Client: The target is an AB hydrolase-1 domain-containing protein from the grass family, possibly just one domain of it.

Target sequence: MPSSTAVVPTAAEASSRIILVHGTGHGGWCWYRVATLLRAAGHRVHAPDLAAFGADARRLRDDDAPTFDDYSRPLLDAVRALPDGERAVLVGHSFGGMSVALAADTLPDKVAAAVFVAALMPDCASPRPDVIEKSSSSSSSSSSSPGKLPLTDWVDCATDEEHAPPSVLFGPEFMRRKLYQLSPEEDITLSRSLVRVSSYYVDDMRRRPPFGEDRYGAVRKVYVVCGQDQAIVEAYQRRMIAGCPVEEVREIAGADHMAMFSAPVELAGHLADVANTYT

Starting 94-residue minibinder: GKKDEDDEEEDEEFEELLEKAGKNHIKLFHEYNKDFDDEPNEEAVKIMIEFIELMEKVLKAKNLEELEELMEKMEELMKKYFELLEEIEEEEEE

In silico complex, binder last:
């Protein structure tokens, strides 16, 4: 019986380096199962806490990370610190795809591949935040004015549009129904104590030119489709793929939005294969 | 009733320990995450695998007594990990 690549991550090649980038509200902590599976197979793995998330002492509302670049700085620093001539596979989950795109645009020579796991994957033709705003038009819900937080079902999320940048905190019903609906209950319990107030930095990103065709656009991309995602539904994931050339598409048919919790072994298997293939 | 008050006090202690487990998770993962430039340390990976299995039990604990026992094991495992980090740092400084 052929073993699924999702059962056991393949042993790391000597050059394998993987950076795991969390999305909205989360932190490097959300990767704990996947990071450990990959390290057990020998891969060098880092899961930075972006500014004001995870263990990072900064706070969004205290103006400690006023721009998207400031928010993404820990990732940029980690990529910049790679030894000369070495590259890493950058893995973005959800909103973390935007930080990966920024890193690939800033430091393309240090990125072996950009991997998008149920992630926002911008193109080079549109304003940077369009991919965020269009995700809500693919959903059944609408919400705030243009330039505000992404339009999605905010059933019990707390929002703050009086302070800059506009922010959101995920509510327990939203998390359970849209993000974690196939994830183990214990991971929901853990995540509720650790998620933090988030921003999508739409206004800041709109002031920047689109990502460069010869930088981010030229970096090899892989999309990992999560088939049961209720926040960035599969149809929208495939629409992003159709609008942005990728080297390959991988599938986790049974994953919810939080694939690192609902399908950690299968996800780690895909990431190990990608790292060994492209580094 | 009076039993209800004892139940509420136990529920509060239970929730406080669960919050501490989350803080322990972040603290340990933060330190585990610093080891990026070298090949993974086999002992560190073994400890982290054990921590993940223990964390699953902690998050599924049914009562305060069970959770207290699991948290003690968690803290012992974290101590073992920090001792390992000290050993690694000493080798790197040489």
């Amino acid at each position: 019986m052929p073993s699924s690549t999702a059962v056991v991550p393949t042993a790391a090649e000597a050059s394998s380096r993987i950076i795991l980038v969390h999305g909205t509200g989360h932190g490097g902590w959300c990767w704990y199962r996947v990071a450990t599976l990959l390290r057990a197979a020998g891969h060098r793995v880092h899961a930075p806490d972006l500014a004001a998330f995870g263990a990072d002492a900064r706070r969004l509302r205290d103006d400690d990370a006023p721009t998207f670049d400031d928010y993404s700085r820990p990732l940029l620093d980690a990529v910049r610190a790679l030894p000369d001539g070495e590259r890493a596979v950058l893995v973005g989950h959800s909103f973390g795809g935007m930080s990966v795109a920024l890193a690939a645009d800033t430091l393309p020579d240090k990125v072996a591949a950009a991997v998008f796991v149920a992630a926002l994957m911008p193109d080079c033709a549109s304003p940077r935040p369009d991919v965020i705003e269009k995700s809500s038009s693919s959903s059944s819900s609408s919400s705030s004015s243009p330039g505000k937080l992404p339009l999605t079902d905010w059933v019990d999320c707390a929002t703050d549009e009086e302070h800059a940048p506009p922010s959101v905190l995920f509510g327990p019903e939203f998390m359970r129904r849209k993000l974690y609906q196939l994830s183990p209950e214990e991971d929901i319990t853990l995540s509720r104590s650790l998620v933090r107030v988030s921003s999508y930095y739409v206004d800041d990103m709109r002031r920047r030119p689109p990502f460069g065709e010869d930088r981010y656009g030229a970096v090899r991309k892989v999309y990992v489709v999560c088939g049961q995602d209720q926040a960035i539904v599969e149809a929208y994931q495939r629409r992003m793929i159709a609008g942005c050339p990728v080297e390959e598409v991988r599938e986790i048919a049974g994953a919810d939005h939080m694939a690192m919790f609902s399908a950690p072994v299968e996800l780690a298997g895909h990431l190990a294969d990608v790292a060994n293939t492209y580094t | 009733g009076k039993k209800d008050e004892d139940d509420e006090e136990e529920d509060e202690e239970f929730e406080e320990l669960l919050e501490k487990a989350g803080k322990n998770h972040i603290k340990l993962f933060h330190e585990y995450n610093k080891d990026f430039d070298d090949e993974p340390n086999e002992e560190a990976v073994k400890i982290m695998i054990e921590f993940i299995e223990l964390m699953e039990k902690v998050l599924k604990a049914k009562n305060l007594e069970e959770l207290e026992e699991l948290m003690e094991k968690m803290e012992e495992l974290m101590k073992k990990y920090f001792e390992l980090l000290e050993e690694i740092e000493e080798e790197e400084e040489e």

Where does the binder sit?

Consultant: Two binder helices and their connecting loop cover the target helix running from Gly28 to Ala40, the loop after it, and a helical patch from Glu186 to Leu194. Every structure and outcome here is a computed prediction, with no laboratory measurement behind it.

Client: In the first trial, does G22I+Y32E make a worse binder than the start?

Consultant: Yes, it is predicted to bind far worse. Binder Tyr32 originally lies against target Thr36 and Arg39, while Gly22 grazes the helical patch. The variant cannot be placed reliably, so its contacts offer no explanation.

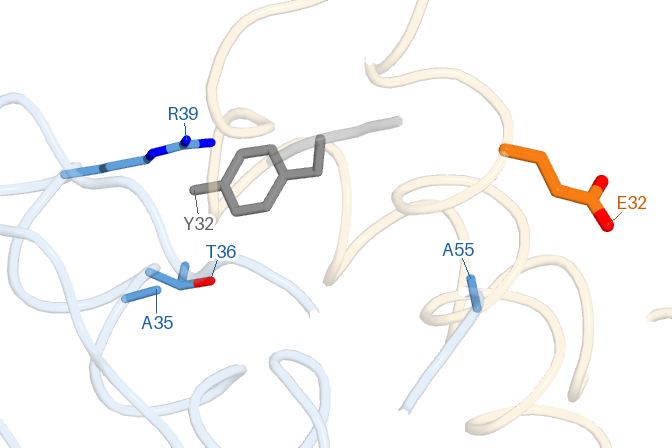
Y32E overlaid on the earlier pose near target Thr36 and Arg39, with the old side chain gray, the new one orange and target residues blue. Throughout, dashed lines are the polar contacts of just the one model drawn; a bond that most other predictions lack is treated as absent in the text.

Client: Does D38Y+I49G weaken or strengthen the association?

Consultant: It weakens the predicted association greatly. The new Tyr38 reaches target Arg39, but binder Pro40 loses Arg39 and His43, and Gly49 gives up a light touch on target Thr36. Glycine may also destabilize the second helix.

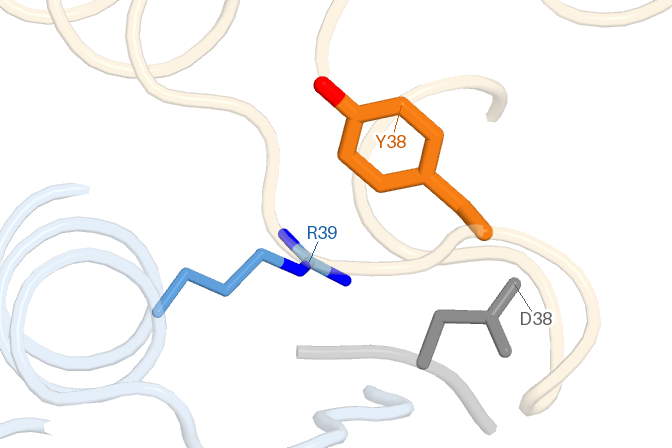
D38Y beside target Arg39, with the old binder overlaid on the new pose.

Client: Is H25E+I52L+L59K an improvement?

Consultant: No, it is a large predicted step backward. Binder His25 hydrogen-bonds to the backbone of target Trp29, whereas Glu25 bonds to target Tyr32. Leu52 adds target Arg33, but Lys59 loses target Thr189 and Leu190, a surface that probably suits leucine better than a charge.

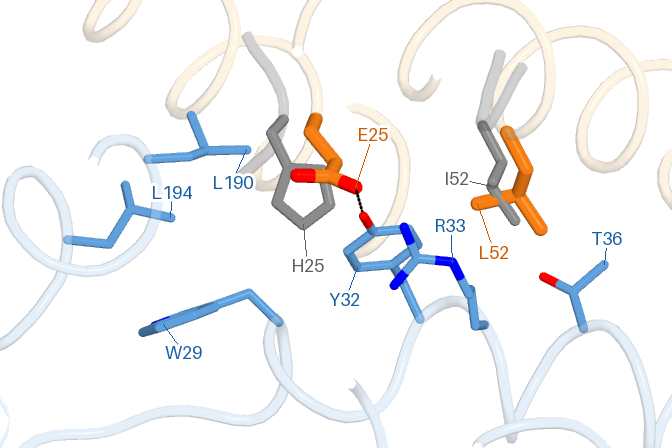
H25E and I52L among target Trp29, Tyr32, Arg33, Thr36 and Leu190.

Client: Is H25I+Y32W+P40E a favorable change?

Consultant: No, it is computed to be unfavorable. Ile25 cannot make histidine's hydrogen bond, and Trp32 keeps target Arg39 but loses Thr36. Glu40 abandons proline's contacts with target Arg39, Gly42 and His43. Any of these could contribute.

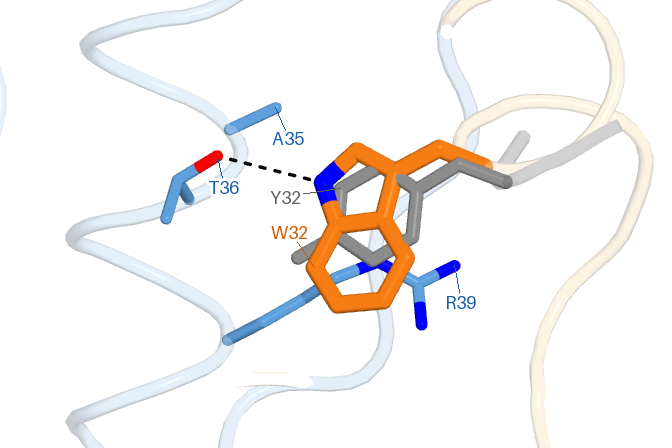
Y32W near target Ala35, Thr36 and Arg39.

Client: Does N33D+E53D make a better or a worse binder?

Consultant: A better one, by prediction, and it becomes the current lead. In the first helix, Asp33 retains asparagine's hydrogen bonds to target His46 and Ala47, while its backbone bond moves from His46 to Arg39. A negative charge plausibly suits that arginine. Binder position 53 has no lasting contact either way, though neither mutation is tested alone.

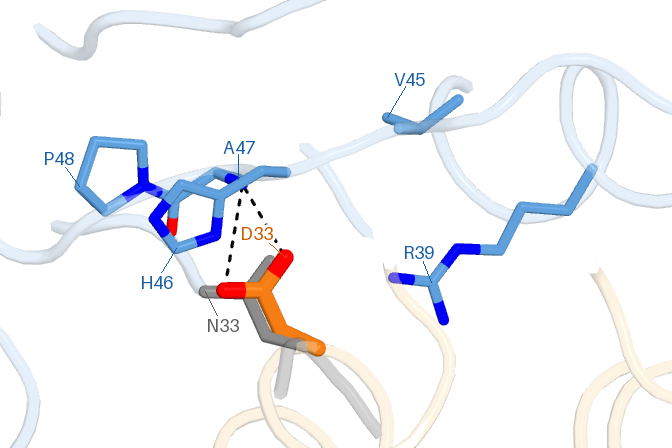
N33D beside target Arg39, His46 and Ala47.

Client: Is binding worse after L18K+Y32H+M48V than with the current lead?

Consultant: Yes, it is expected to be much worse. His32 still touches target Arg39, but binder positions 32 and 33 both lose their backbone bonds to it. Lys18 drops a faint contact with target Thr189, and Val48, like methionine, only brushes Thr36.

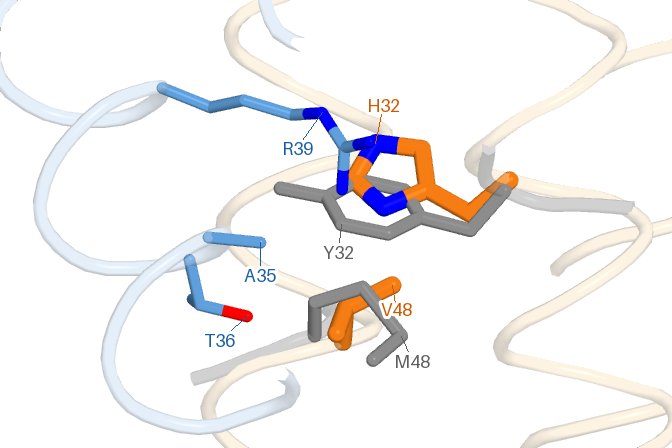
Y32H and M48V near target Ala35, Thr36 and Arg39.

Client: Does H30V+M48S strengthen or weaken the association?

Consultant: It sharply weakens the modelled association. Binder His30 rests on target Ala55, which the shorter valine hardly reaches. Ser48 still skims target Thr36, and both backbone bonds to Arg39 disappear again.

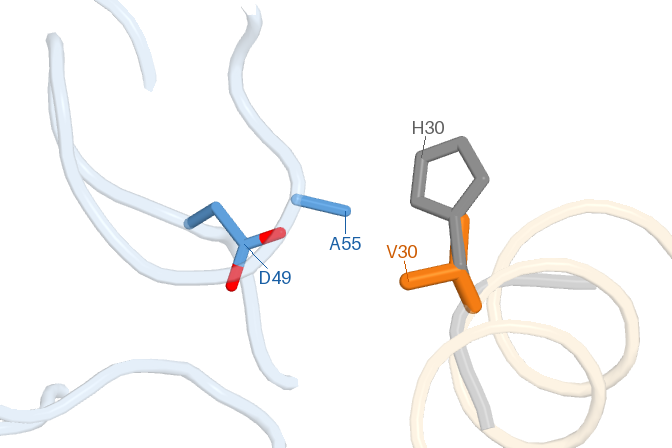
H30V near target Asp49 and Ala55.

Client: Does K23V+P40L improve on the current lead?

Consultant: No, the prediction is a major setback. In the lead, Lys23 grazes target Leu194 and Pro40 nestles against target Arg39, Gly42 and His43. Proline's rigidity may shape the binder loop, but the variant has no dependable pose to check this against.

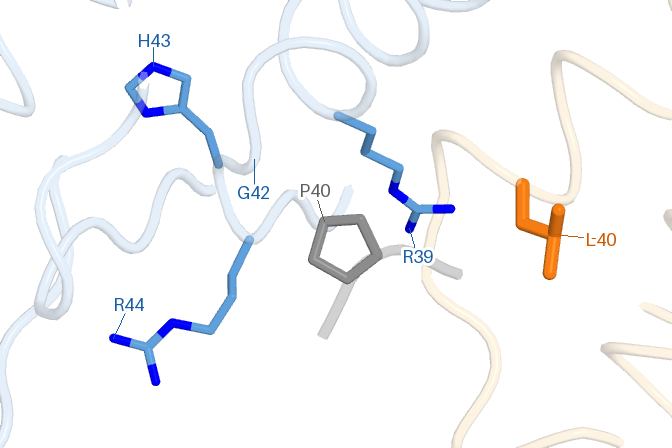
P40L overlaid on the earlier pose near target Arg39, Gly42, His43 and Arg44.

Client: Is F29I+I49A favorable for binding?

Consultant: No, it is predicted to be unfavorable. Binder Phe29 touches target Gly28, Trp29, Tyr32, Ala35 and Ala47. Isoleucine keeps only Tyr32, apparently unable to fill the ring's space. Binder His25 also loses its hydrogen bond, while position 49 remains marginal.

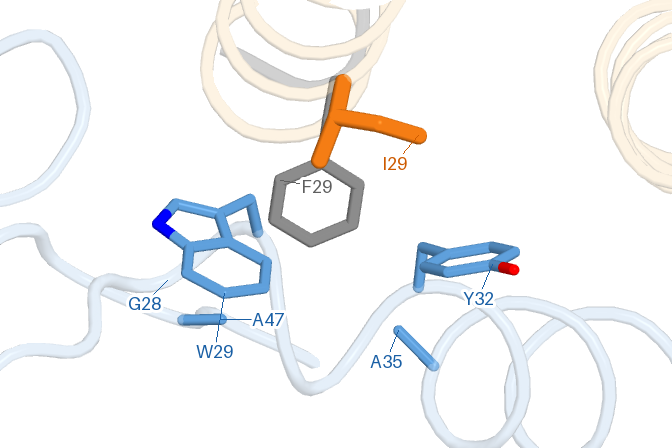
F29I among target Gly28, Trp29, Tyr32, Ala35 and Ala47.

Client: Is the binder better or worse with I26M+E39Y?

Consultant: Neither; predicted binding stays comparable, so the lead is unchanged. Met26 covers the same target residues as isoleucine: Trp29, Gly54, Ala55 and Leu194. Tyr39 makes fuller contact with target Arg44, perhaps offsetting the loss of binder His25's hydrogen bond.

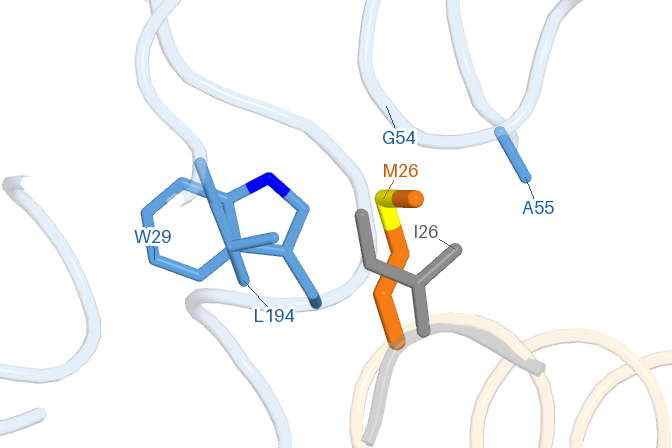
I26M among target Trp29, Gly54, Ala55 and Leu194.

Client: Does K23I+F29I bind worse than the current lead?

Consultant: Yes, far worse in the prediction. Ile29 again retains only target Tyr32, and Ile23 loses lysine's slight touch on target Leu194. The repeated loss suggests the ring matters, but the contacts don't explain why this pair fares worse than F29I+I49A.

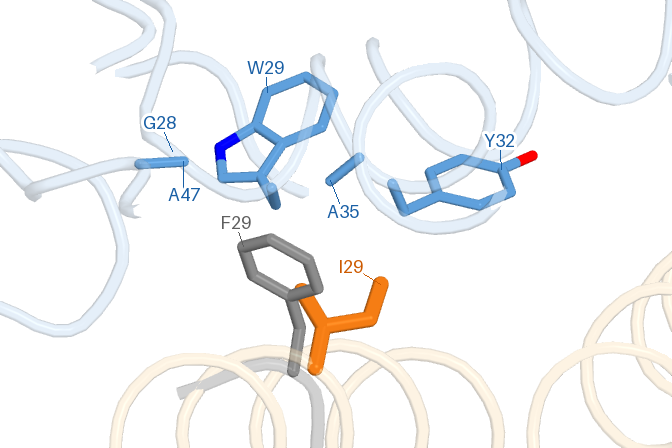
F29I beside target Gly28, Trp29, Tyr32, Ala35 and Ala47.

Client: Does Y32E+D38E+P40L weaken or strengthen binding?

Consultant: It weakens computed binding severely, leaving no trustworthy pose. Binder Tyr32 and Pro40 both lean on target Arg39 in the lead, while Asp38 skims Arg44. Y32E and P40L each appear in earlier variants that cannot be placed, making them suspects without isolating either.

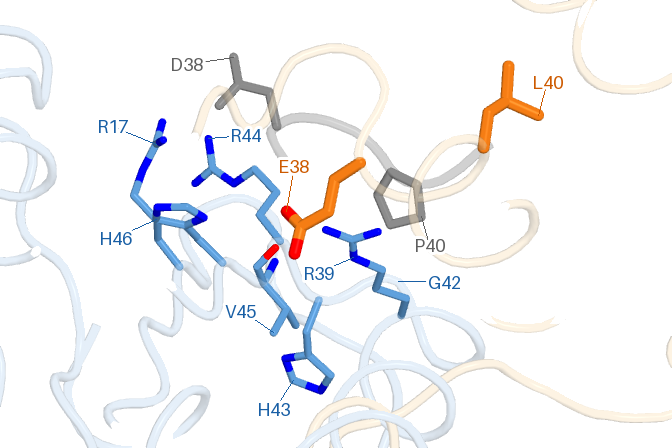
P40L and D38E overlaid on the earlier pose near target Arg17, Arg39, Gly42 and Arg44.

Client: Is F29Y+P40N+I52E an improvement?

Consultant: No, it is predicted to fall far behind. Tyr29 preserves phenylalanine's contacts, Asn40 adds hydrogen bonds to the target backbone, and Glu52 bonds to target Thr36. However, binder His25 and Asp33 each lose a bond. Burying a charge where Ile52 meets target Tyr32, or loosening the binder loop, may outweigh the gains.

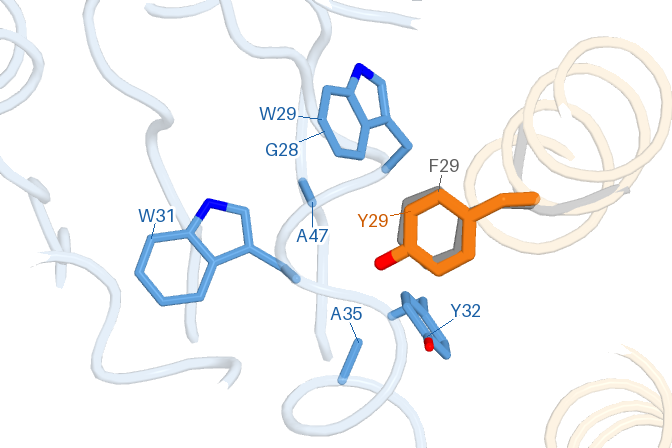
F29Y among target Gly28, Trp29, Trp31, Tyr32, Ala35 and Ala47.

Client: Is I26V+D37S+E56A a favorable change?

Consultant: Yes, it is predicted to be favorable, and it becomes the current lead. Val26 keeps isoleucine's contacts. Where Asp37 only grazes target Arg44, Ser37 lies against target His46 and forms a backbone-to-backbone hydrogen bond with target Val45. Ala56 still touches target Glu186 but removes a neighboring negative charge. Better loop pairing and less repulsion are both plausible reasons.

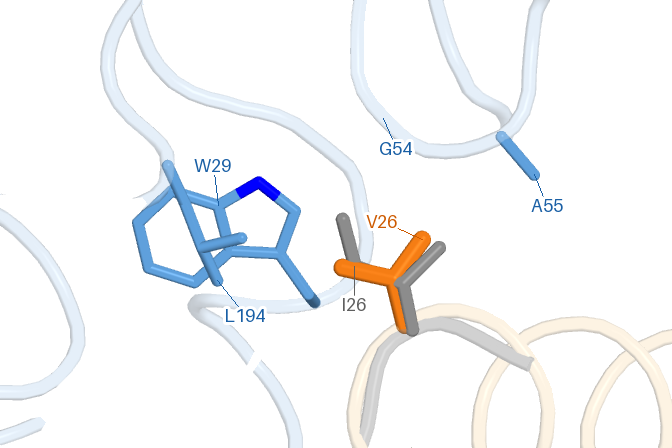
I26V among target Trp29, Gly54, Ala55 and Leu194.

Client: Does H25L+F29Q+V45S make that lead better or worse?

Consultant: Worse, according to the prediction. Leu25 keeps target Tyr32 and Leu190 but cannot hydrogen-bond to Trp29. Gln29 retains only target Tyr32, and Ser45 keeps target Ala40 but loses Arg39. These two polar replacements probably cover the surface less well.

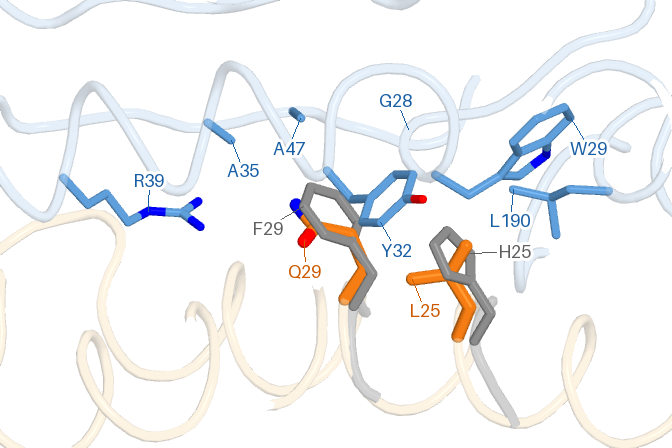
F29Q and H25L near target Trp29, Tyr32, Ala35, Ala47 and Leu190.

Client: Which design is best overall?

Consultant: The one carrying I26V+N33D+D37S+E53D+E56A. It is predicted to bind better than the start, with a confidently modelled interface in which binder Asp33 and Asp38 form salt bridges to target Arg39 and Arg17, respectively.

Final sequence: GKKDEDDEEEDEEFEELLEKAGKNHVKLFHEYDKDFSDEPNEEAVKIMIEFIDLMAKVLKAKNLEELEELMEKMEELMKKYFELLEEIEEEEEE

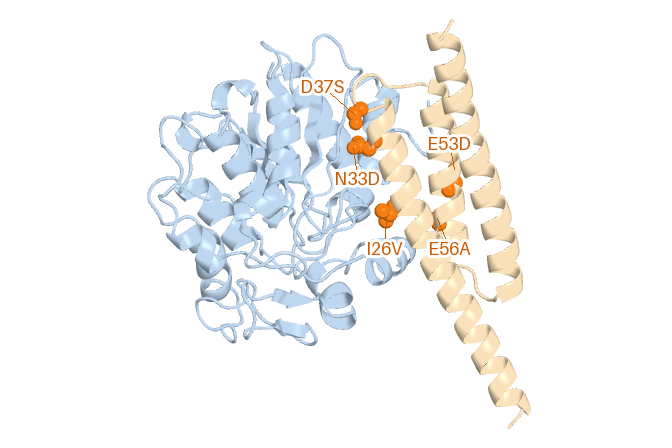
The whole final complex, with the target pale blue, the binder pale orange and side chains that differ from the start as orange spheres.

Client: What does this target want from a binder?

Consultant: Since the mutations come in groups, individual preferences are inferred. On the binder's first helix, the predictions favor Phe29 spanning the target helix and loop, His25 bonding to target Trp29's backbone, and a hydrophobic residue at 26, where size seems flexible. They also favor His30 against target Ala55, with binder Tyr32 and Asp33 beside target Arg39.

In the binder loop, they favor a small Ser37 and a rigid Pro40. On the second helix, they favor nonpolar side chains at 45, 52 and 59, and an uncharged one at 56, facing target Glu186.

They argue against removing the ring at binder position 29, replacing Tyr32 or Pro40, and putting charges at 52 or 59, even when the change brings new hydrogen bonds.